Redesigning a three-helix minibinder against a winged helix-turn-helix regulator

The target is a winged helix-turn-helix transcriptional regulator from Lentzea tibetensis, and the chain used here may be only one domain of it. Proteins of this family typically bind DNA to control transcription. The structures discussed below are computed models, and every change in binding was likewise predicted, not measured.

Target sequence: MDVIGGKWRTVILAHLKEGTHTYGELRRKMPGISEKMFVQRLNELREAGLVGRTEVPPHVEYALTGEGRSLAPVLQALYDWGLTRMPT

The site is largely helical. Its main stretch runs from E67 to R85 and offers a greasy strip (L71, V74, L75, L78, W81) with charged D80 and R85 close by in sequence. R9, E44, L45 and A48 add a second patch, while V3, I4, L50, M86 and P87 contribute from loops.

The binder is a 63-residue minibinder with three helices. In the starting model, helix 1 lays V5, F9, V12, V16 and F17 on the target, and helix 3 adds P46, A49, I52, L53 and L56. K19, E41, L42 and D43 reach it from loops.

Starting design: MSEEVEMLFRMVFSFVFNKEVDKETIEEFAELAKRLAEKGELDEKPERALKILYRLMKRAAGR

Co-folded model of the target and the binder:
């Protein structure tokens, strides 16, 4: 059980810190995640207000919100620290 | 030791993902962070991260 709430949310935030991504672009950068888990983690970030979703036909784009830009490095630092303090 | 770190992360995740913050939770967060610092458990980066979160929690709760 990942006590820190899952590496996948941290990975999504890291990719979006680099810029706006379509669903397919994000998915291709994360081949180790199941589609069900990917959708779930992405929705969790959206509901938290850290990631925004914009329809730019024919695609949908995802980007960090202002809050997401502020919190992404904070969460990364804590995630990295937590990995050194908790057996998995 | 791992219990304090786990509790701290639960508070962080409650704030970030569920937007749960009140005065008592903020005080508990600060107390746990202080105890971890006193034990030498916090390196520079996580300590800075917790200070940022503390400030954000207070702003969200008190404006």
């Amino acid at each position: 059980m990942d006590v820190i709430g899952g590496k996948w949310r941290t990975v999504i935030l890291a990719h979006l810190k680099e810029g706006t991504h379509t669903y397919g672009e994000l998915r291709r950068k994360m081949p180790g995640i199941s589609e069900k888990m990917f959708v779930q983690r992405l929705n969790e970030l959206r509901e938290a207000g850290l990631v925004g979703r914009t329809e730019v036909p024919p695609h949908v784009e995802y980007a960090l919100t202002g809050e997401g830009r502020s919190l992404a490095p904070v969460l990364q630092a804590l995630y990295d620290w937590g990995l050194t303090r908790m057996p998995t | 030791m791992s219990e304090e770190v786990e509790m701290l992360f639960r508070m962080v995740f409650s704030f970030v993902f569920n937007k749960e913050v009140d005065k008592e939770t903020i005080e508990e967060f600060a107390e746990l962070a202080k105890r971890l610092a006193e034990k030498g458990e916090l390196d520079e980066k996580p300590e800075r991260a917790l200070k940022i979160l503390y400030r954000l929690m207070k702003r969200a709760a008190g404006r």

1. The first variant carried V5E + E41V + I52Q. Relative to the starting design, these mutations were predicted to make the interaction with the target much weaker. V5, on helix 1, had rested against the target's W81 and M86; E41, in a loop, had made backbone hydrogen bonds to W81 and R85; I52, on helix 3, had covered V74. The model could not place the variant dependably, so there are no new contacts to compare. Two of the three mutations put polar groups where greasy ones had been, which may have cost nonpolar contact, but the result cannot be assigned to any one of them. The starting design stayed in place.

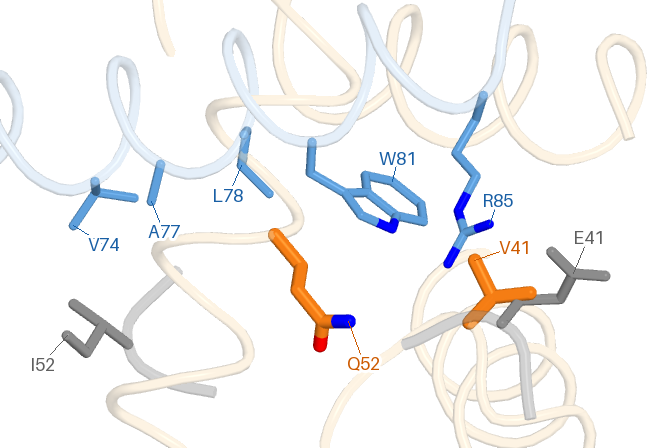
The E41V and I52Q mutations of the variant laid onto the earlier design's pose, with the old side chains in gray, the new ones in orange and the target's V74, A77, L78, W81 and R85 in blue. The close-ups each come from a single predicted structure, whose polar contacts are dashed; the text counts only contacts that most of the models share.

2. The next variant combined V5E + M11L + P46V, all within or beside the binding region of the binder, and this set was predicted to favor binding to the target. On helix 1, E5 kept contact with W81, gave up M86, and gained both packing and a salt bridge with R85. The opposite charges of glutamate and arginine probably suit each other here. V46, on helix 3, still covered W81 as P46 had, and residue 11 had no steady contact before or after. There were losses too: E41's backbone hydrogen bond to R85, A49's contact with L78 and L53's with V74. The three mutations were not separated, but together they became the best design so far.

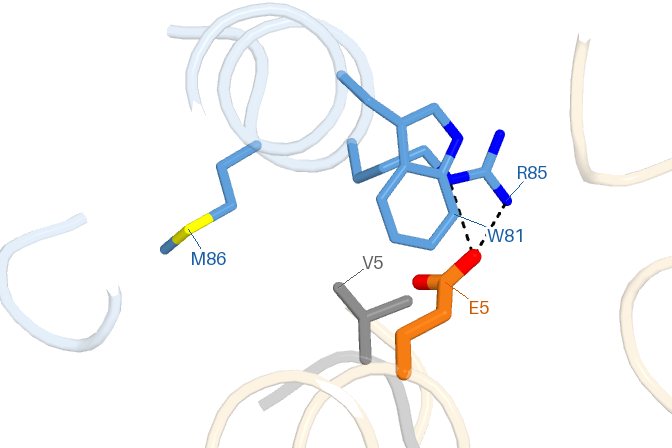
Close-up of V5E beside the target's W81, R85 and M86.

3. Model output for F13W + K19L, tried on that new background: severely impaired binding to the target. F13, on helix 1, was by now only grazing the target's R9. K19, in the loop after helix 1, was doing far more, with a side-chain hydrogen bond to the backbone of A48, packing against A48 and a salt bridge with E67. Leucine carries no charge and cannot form that salt bridge, which may explain part of the drop. The variant had no reliable predicted placement, however, and the tryptophan's share is unknown. The best design so far was unchanged.

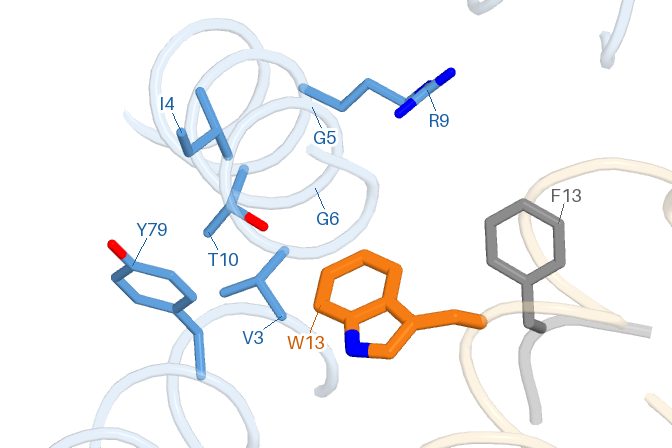
Close-up of F13W with the target's V3, I4, G5, G6, R9, T10 and Y79.

4. The next variant carried F13Y + E41V + G62A. Flag on this set: possible affinity gain, a plain one by prediction. Y13 grazed R9 just as F13 had. In the loop, V41 kept the backbone hydrogen bond to W81, which does not depend on the side chain, and now also lay against R85. A62, near the end of helix 3, touched nothing on the target, as G62 had not. Elsewhere L53 regained V74 while L8 lost W81. The added contact at V41 is the clearest local change and may have helped, though the three mutations were tested only together. All three were carried forward.

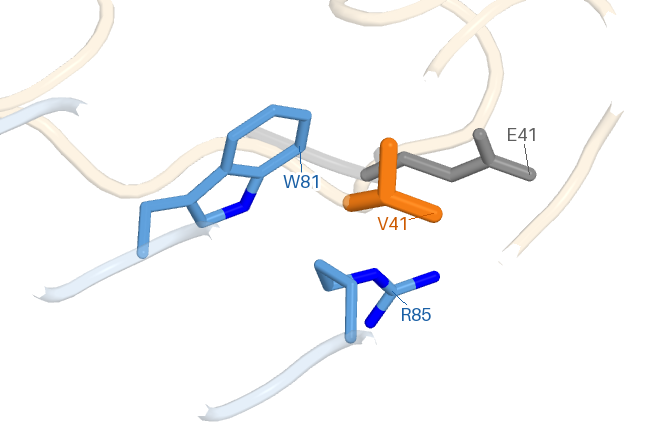
Close-up of E41V beside the target's W81 and R85.

5. The affinity of the E5D + L50A variant, set against the best design so far, was predicted to come out far behind. E5 had been packing against W81 and R85 and holding a salt bridge with R85, while L50, on helix 3, had only brushed L78. Aspartate keeps the negative charge on a shorter side chain, so it may reach R85 less well; alanine also offers less greasy surface than leucine. No trustworthy placement came out of the model, so neither idea can be checked against contacts. The variant was dropped.

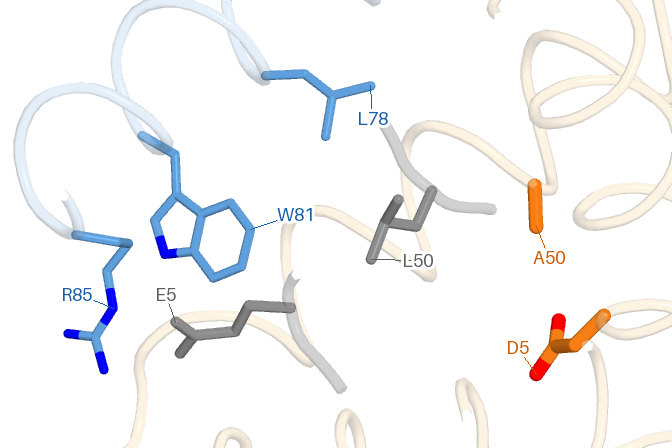
The E5D and L50A mutations laid onto the earlier design's pose, with the target's L78, W81 and R85.

6. The M1Q + F9I + K19Y variant came next. Relative to the best design so far, it was predicted to make the interaction with the target much weaker. This time the contacts could be read. The binder's M1 had paired backbone to backbone with R85 and packed against it; Q1 did neither. On helix 1, F9 had covered L78, W81 and G82, whereas I9 met only W81 and M86. Y19 kept its hydrogen bond to the backbone of A48 and its packing there but lost the salt bridge with E67, as expected for an uncharged side chain. Y13 gained packing on R9, and V16 lost L71. With three sites changed, the blame is shared, and the previous design was kept.

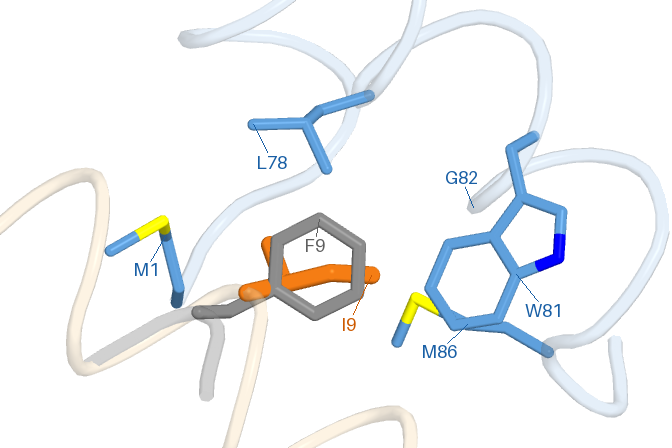
Close-up of F9I with the target's M1, L78, W81, G82 and M86.

7. E5D + F17V + V41M, within the binding region of the binder, was predicted to strongly disfavor binding to the target. E5 had held R85 and W81; F17, near the end of helix 1, had filled a patch formed by R9, L45 and A48; V41 had lain against R85 with its backbone bonded to W81. The model gave no dependable arrangement for the variant. Valine is much smaller than phenylalanine and may fill that patch poorly, but the three mutations cannot be told apart. The best design so far stood.

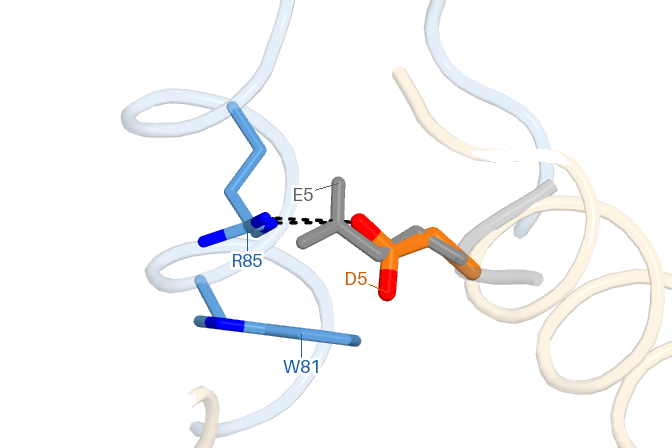
Close-up of E5D beside the target's W81 and R85.

8. Model output for E5Y + K45H: severely impaired binding to the target. Y5 still lay against W81 and added G82, but it lost all contact with R85, including the salt bridge. A neutral tyrosine cannot replace glutamate's charge, which is a likely part of the loss. H45, on helix 3, only skimmed A77, exactly as K45 had. The binder's M1 also lost its backbone pairing with R85, and F9 lost L78. The variant was not kept.

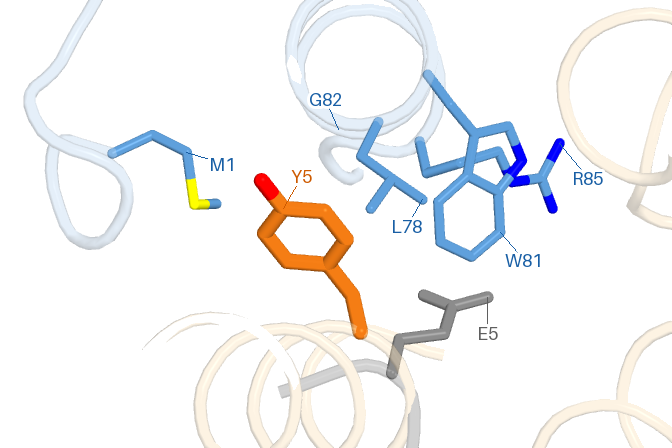
Close-up of E5Y with the target's M1, L78, W81, G82 and R85.

9. Next came L8E + V46I + A49L. Flag on this set: possible affinity loss, and a large one by prediction. L8, on helix 1, had been only lightly in touch with W81. On helix 3, V46 had covered W81 and A49 had sat against V74. The variant could not be placed with confidence. Leucine is bulkier than alanine, so crowding near V74 is one possibility, and a charge at position 8 is another; the contacts do not decide between them. Nothing was carried forward.

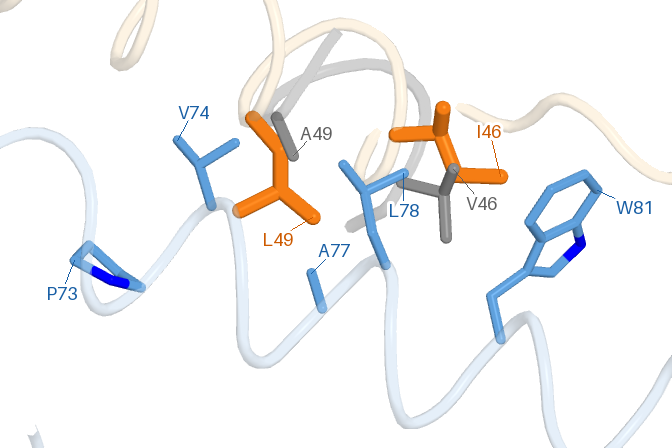
The V46I and A49L mutations laid onto the earlier design's pose, with the target's P73, V74, A77, L78 and W81.

10. The affinity of the L36Q + I52K variant, set against the best design so far, was predicted to come out behind. Oddly, the local contacts grew: K52 kept V74, added packing on S70 and made a side-chain hydrogen bond to the backbone of S70, while L50 picked up L78. The only recorded loss was the faint touch between L36, on helix 2, and W81. The contacts therefore do not explain the result, and the earlier design remained the reference.

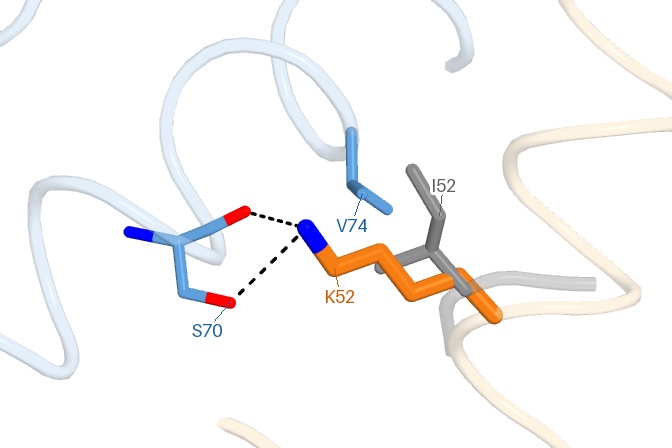
Close-up of I52K beside the target's S70 and V74.

11. The E6Q + F17V variant followed. Relative to the best design so far, it was predicted to make the interaction with the target much weaker. F17 had been packed against R9, L45 and A48, and V17 made no steady contact at all, probably because it is too small to fill the same space. Position 6 had no steady contact before or after, so F17V is the more likely culprit, though it was not tested alone. V16 lost L71 as well. The variant was set aside.

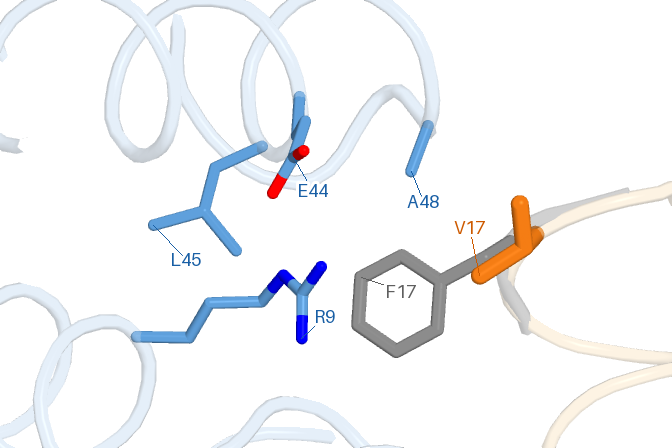
Close-up of F17V with the target's R9, E44, L45 and A48.

12. L8Y + Y13W, both on helix 1, was predicted to strongly disfavor binding to the target. Both original residues were peripheral: L8 brushed W81 and Y13 brushed R9. Both replacements are larger aromatics, and extra bulk at the edge of the interface may have been hard to fit. The model offered no dependable placement, so this remains a guess. The best design so far did not change.

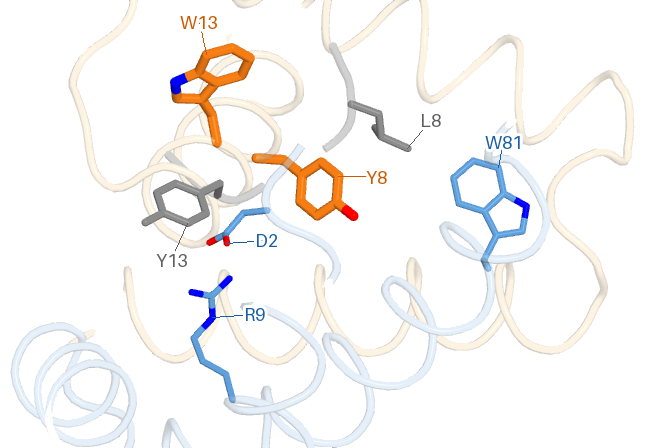
The L8Y and Y13W mutations laid onto the earlier design's pose, with the target's D2, R9 and W81.

13. Model output for N18K + I52Q: improved binding to the target. K18, near the end of helix 1, made no steady contact, as N18 had not. Q52 still covered V74, so the polar side chain kept the contact that isoleucine had made, and L8 came back against W81. These modest changes do not really account for the gain, and the two mutations were not separated. Both were adopted.

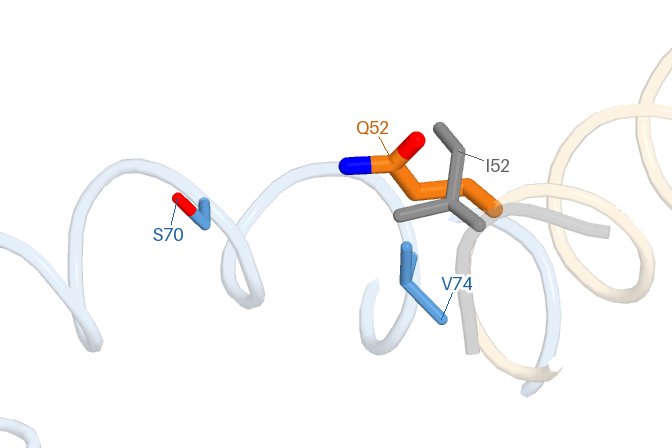
Close-up of I52Q beside the target's S70 and V74.

14. The next variant was T25R + K45R. Flag on the pair: possible affinity gain, again a plain one by prediction. K45 had merely skimmed A77; R45 packed against it and formed a salt bridge with D80. A positive side chain facing a negative one is a sensible source of the improvement. R25, on helix 2, touched nothing on the target, nor had T25. F9 gained I4 but lost the target's M1, and L8 lost W81. This became the best design so far.

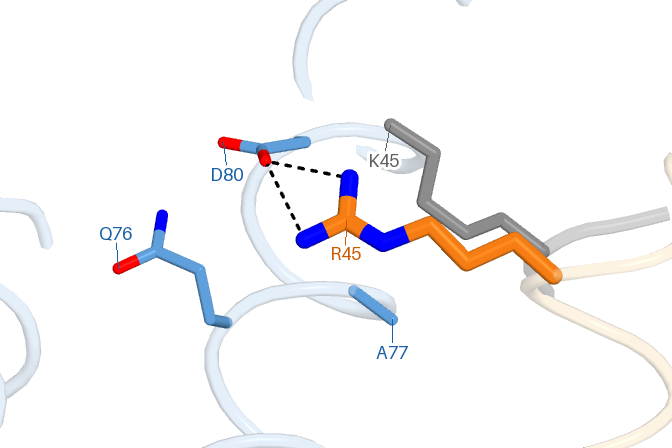
Close-up of K45R with the target's Q76, A77 and D80.

15. The affinity of the E5K + L42A + L56T variant, set against the best design so far, was predicted to come out behind. K5 packed against W81 and made a side-chain hydrogen bond to its backbone, but lost R85. Two positive charges would be expected to repel. A42 still met W81, while T56, on helix 3, traded solid contact with L71 for a light touch on E67. Q52 gained a hydrogen bond to S70, yet M1's pairing with R85, V16's contact with L71 and K19's salt bridge with E67 all disappeared. The shares cannot be separated, and the variant was not kept.

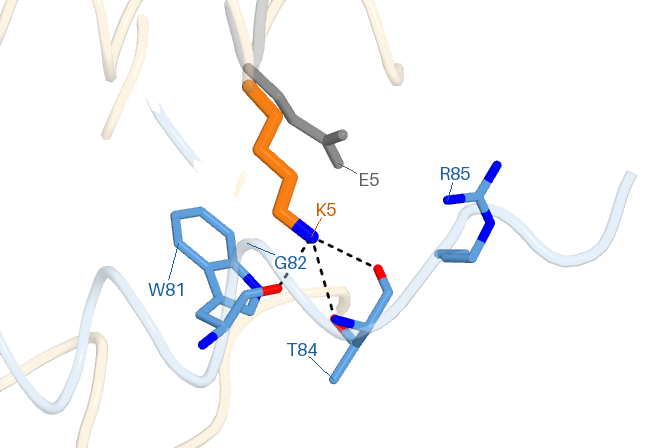
Close-up of E5K with the target's W81, G82, T84 and R85.

16. S14E + E27R + A33I was the next set. Relative to the best design so far, it was predicted to make the interaction with the target neither stronger nor weaker. None of the three positions, one on helix 1 and two on helix 2, had steady contact with the target before or after, which fits the flat result. L8 returned to W81, without visible benefit. The mutations were not carried forward.

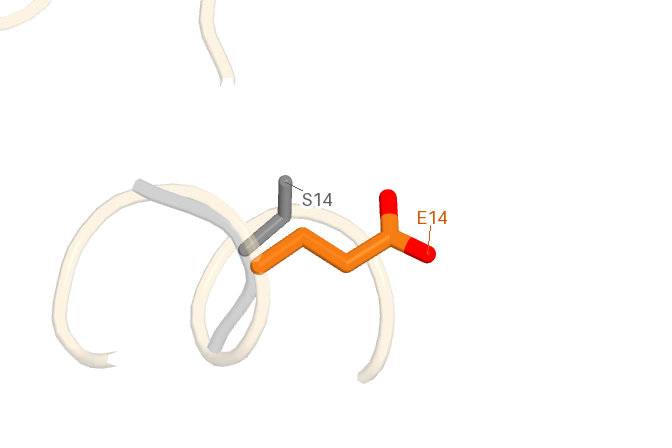
Close-up of S14E, where no target residue is close enough to be drawn.

The overall best was therefore the T25R + K45R variant, which also carries the mutations adopted earlier. It was predicted to bind far better than the starting design, and its modelled interface is confident.

Final design: MSEEEEMLFRLVYSFVFKKEVDKERIEEFAELAKRLAEKGVLDERVERALKQLYRLMKRAAAR

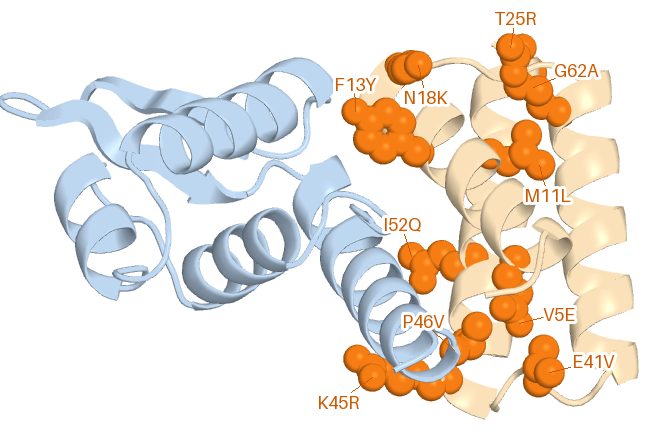
The whole final complex, with the target in pale blue, the binder in pale orange and the side chains that differ from the start as orange spheres.

What this target wants, as far as the predictions go, is a greasy core framed by matched charges. On helix 1, the predictions favor large nonpolar side chains at F9 and F17: F9 covers the L78 and W81 region, and F17 fills the patch of R9, L45 and A48. Shrinking either one went with large predicted losses, always alongside other mutations. V12 and V16 add smaller nonpolar contacts. On helix 3, V46, A49, L53 and L56 line the strip from W81 back to L71, and A49L and L56T both appeared in variants that fared worse.

Charge matters around that core. Position 5 favors glutamate, facing R85; aspartate, tyrosine and lysine all appeared in losing sets. Position 19 favors lysine, which serves both A48 and E67, and position 45 favors arginine, facing D80. Position 52 is less simple: glutamine was adopted and lysine was not, although both touched V74, and glutamine had also been part of the losing first set.

The things to avoid are losing the charge partners of R85 and E67, trimming the large aromatics, and adding bulk at L8 or Y13. That last caution is the weakest, since no reliable model supports it. Contact counting alone is also a poor guide, because I52K gained contacts and still came with a predicted loss.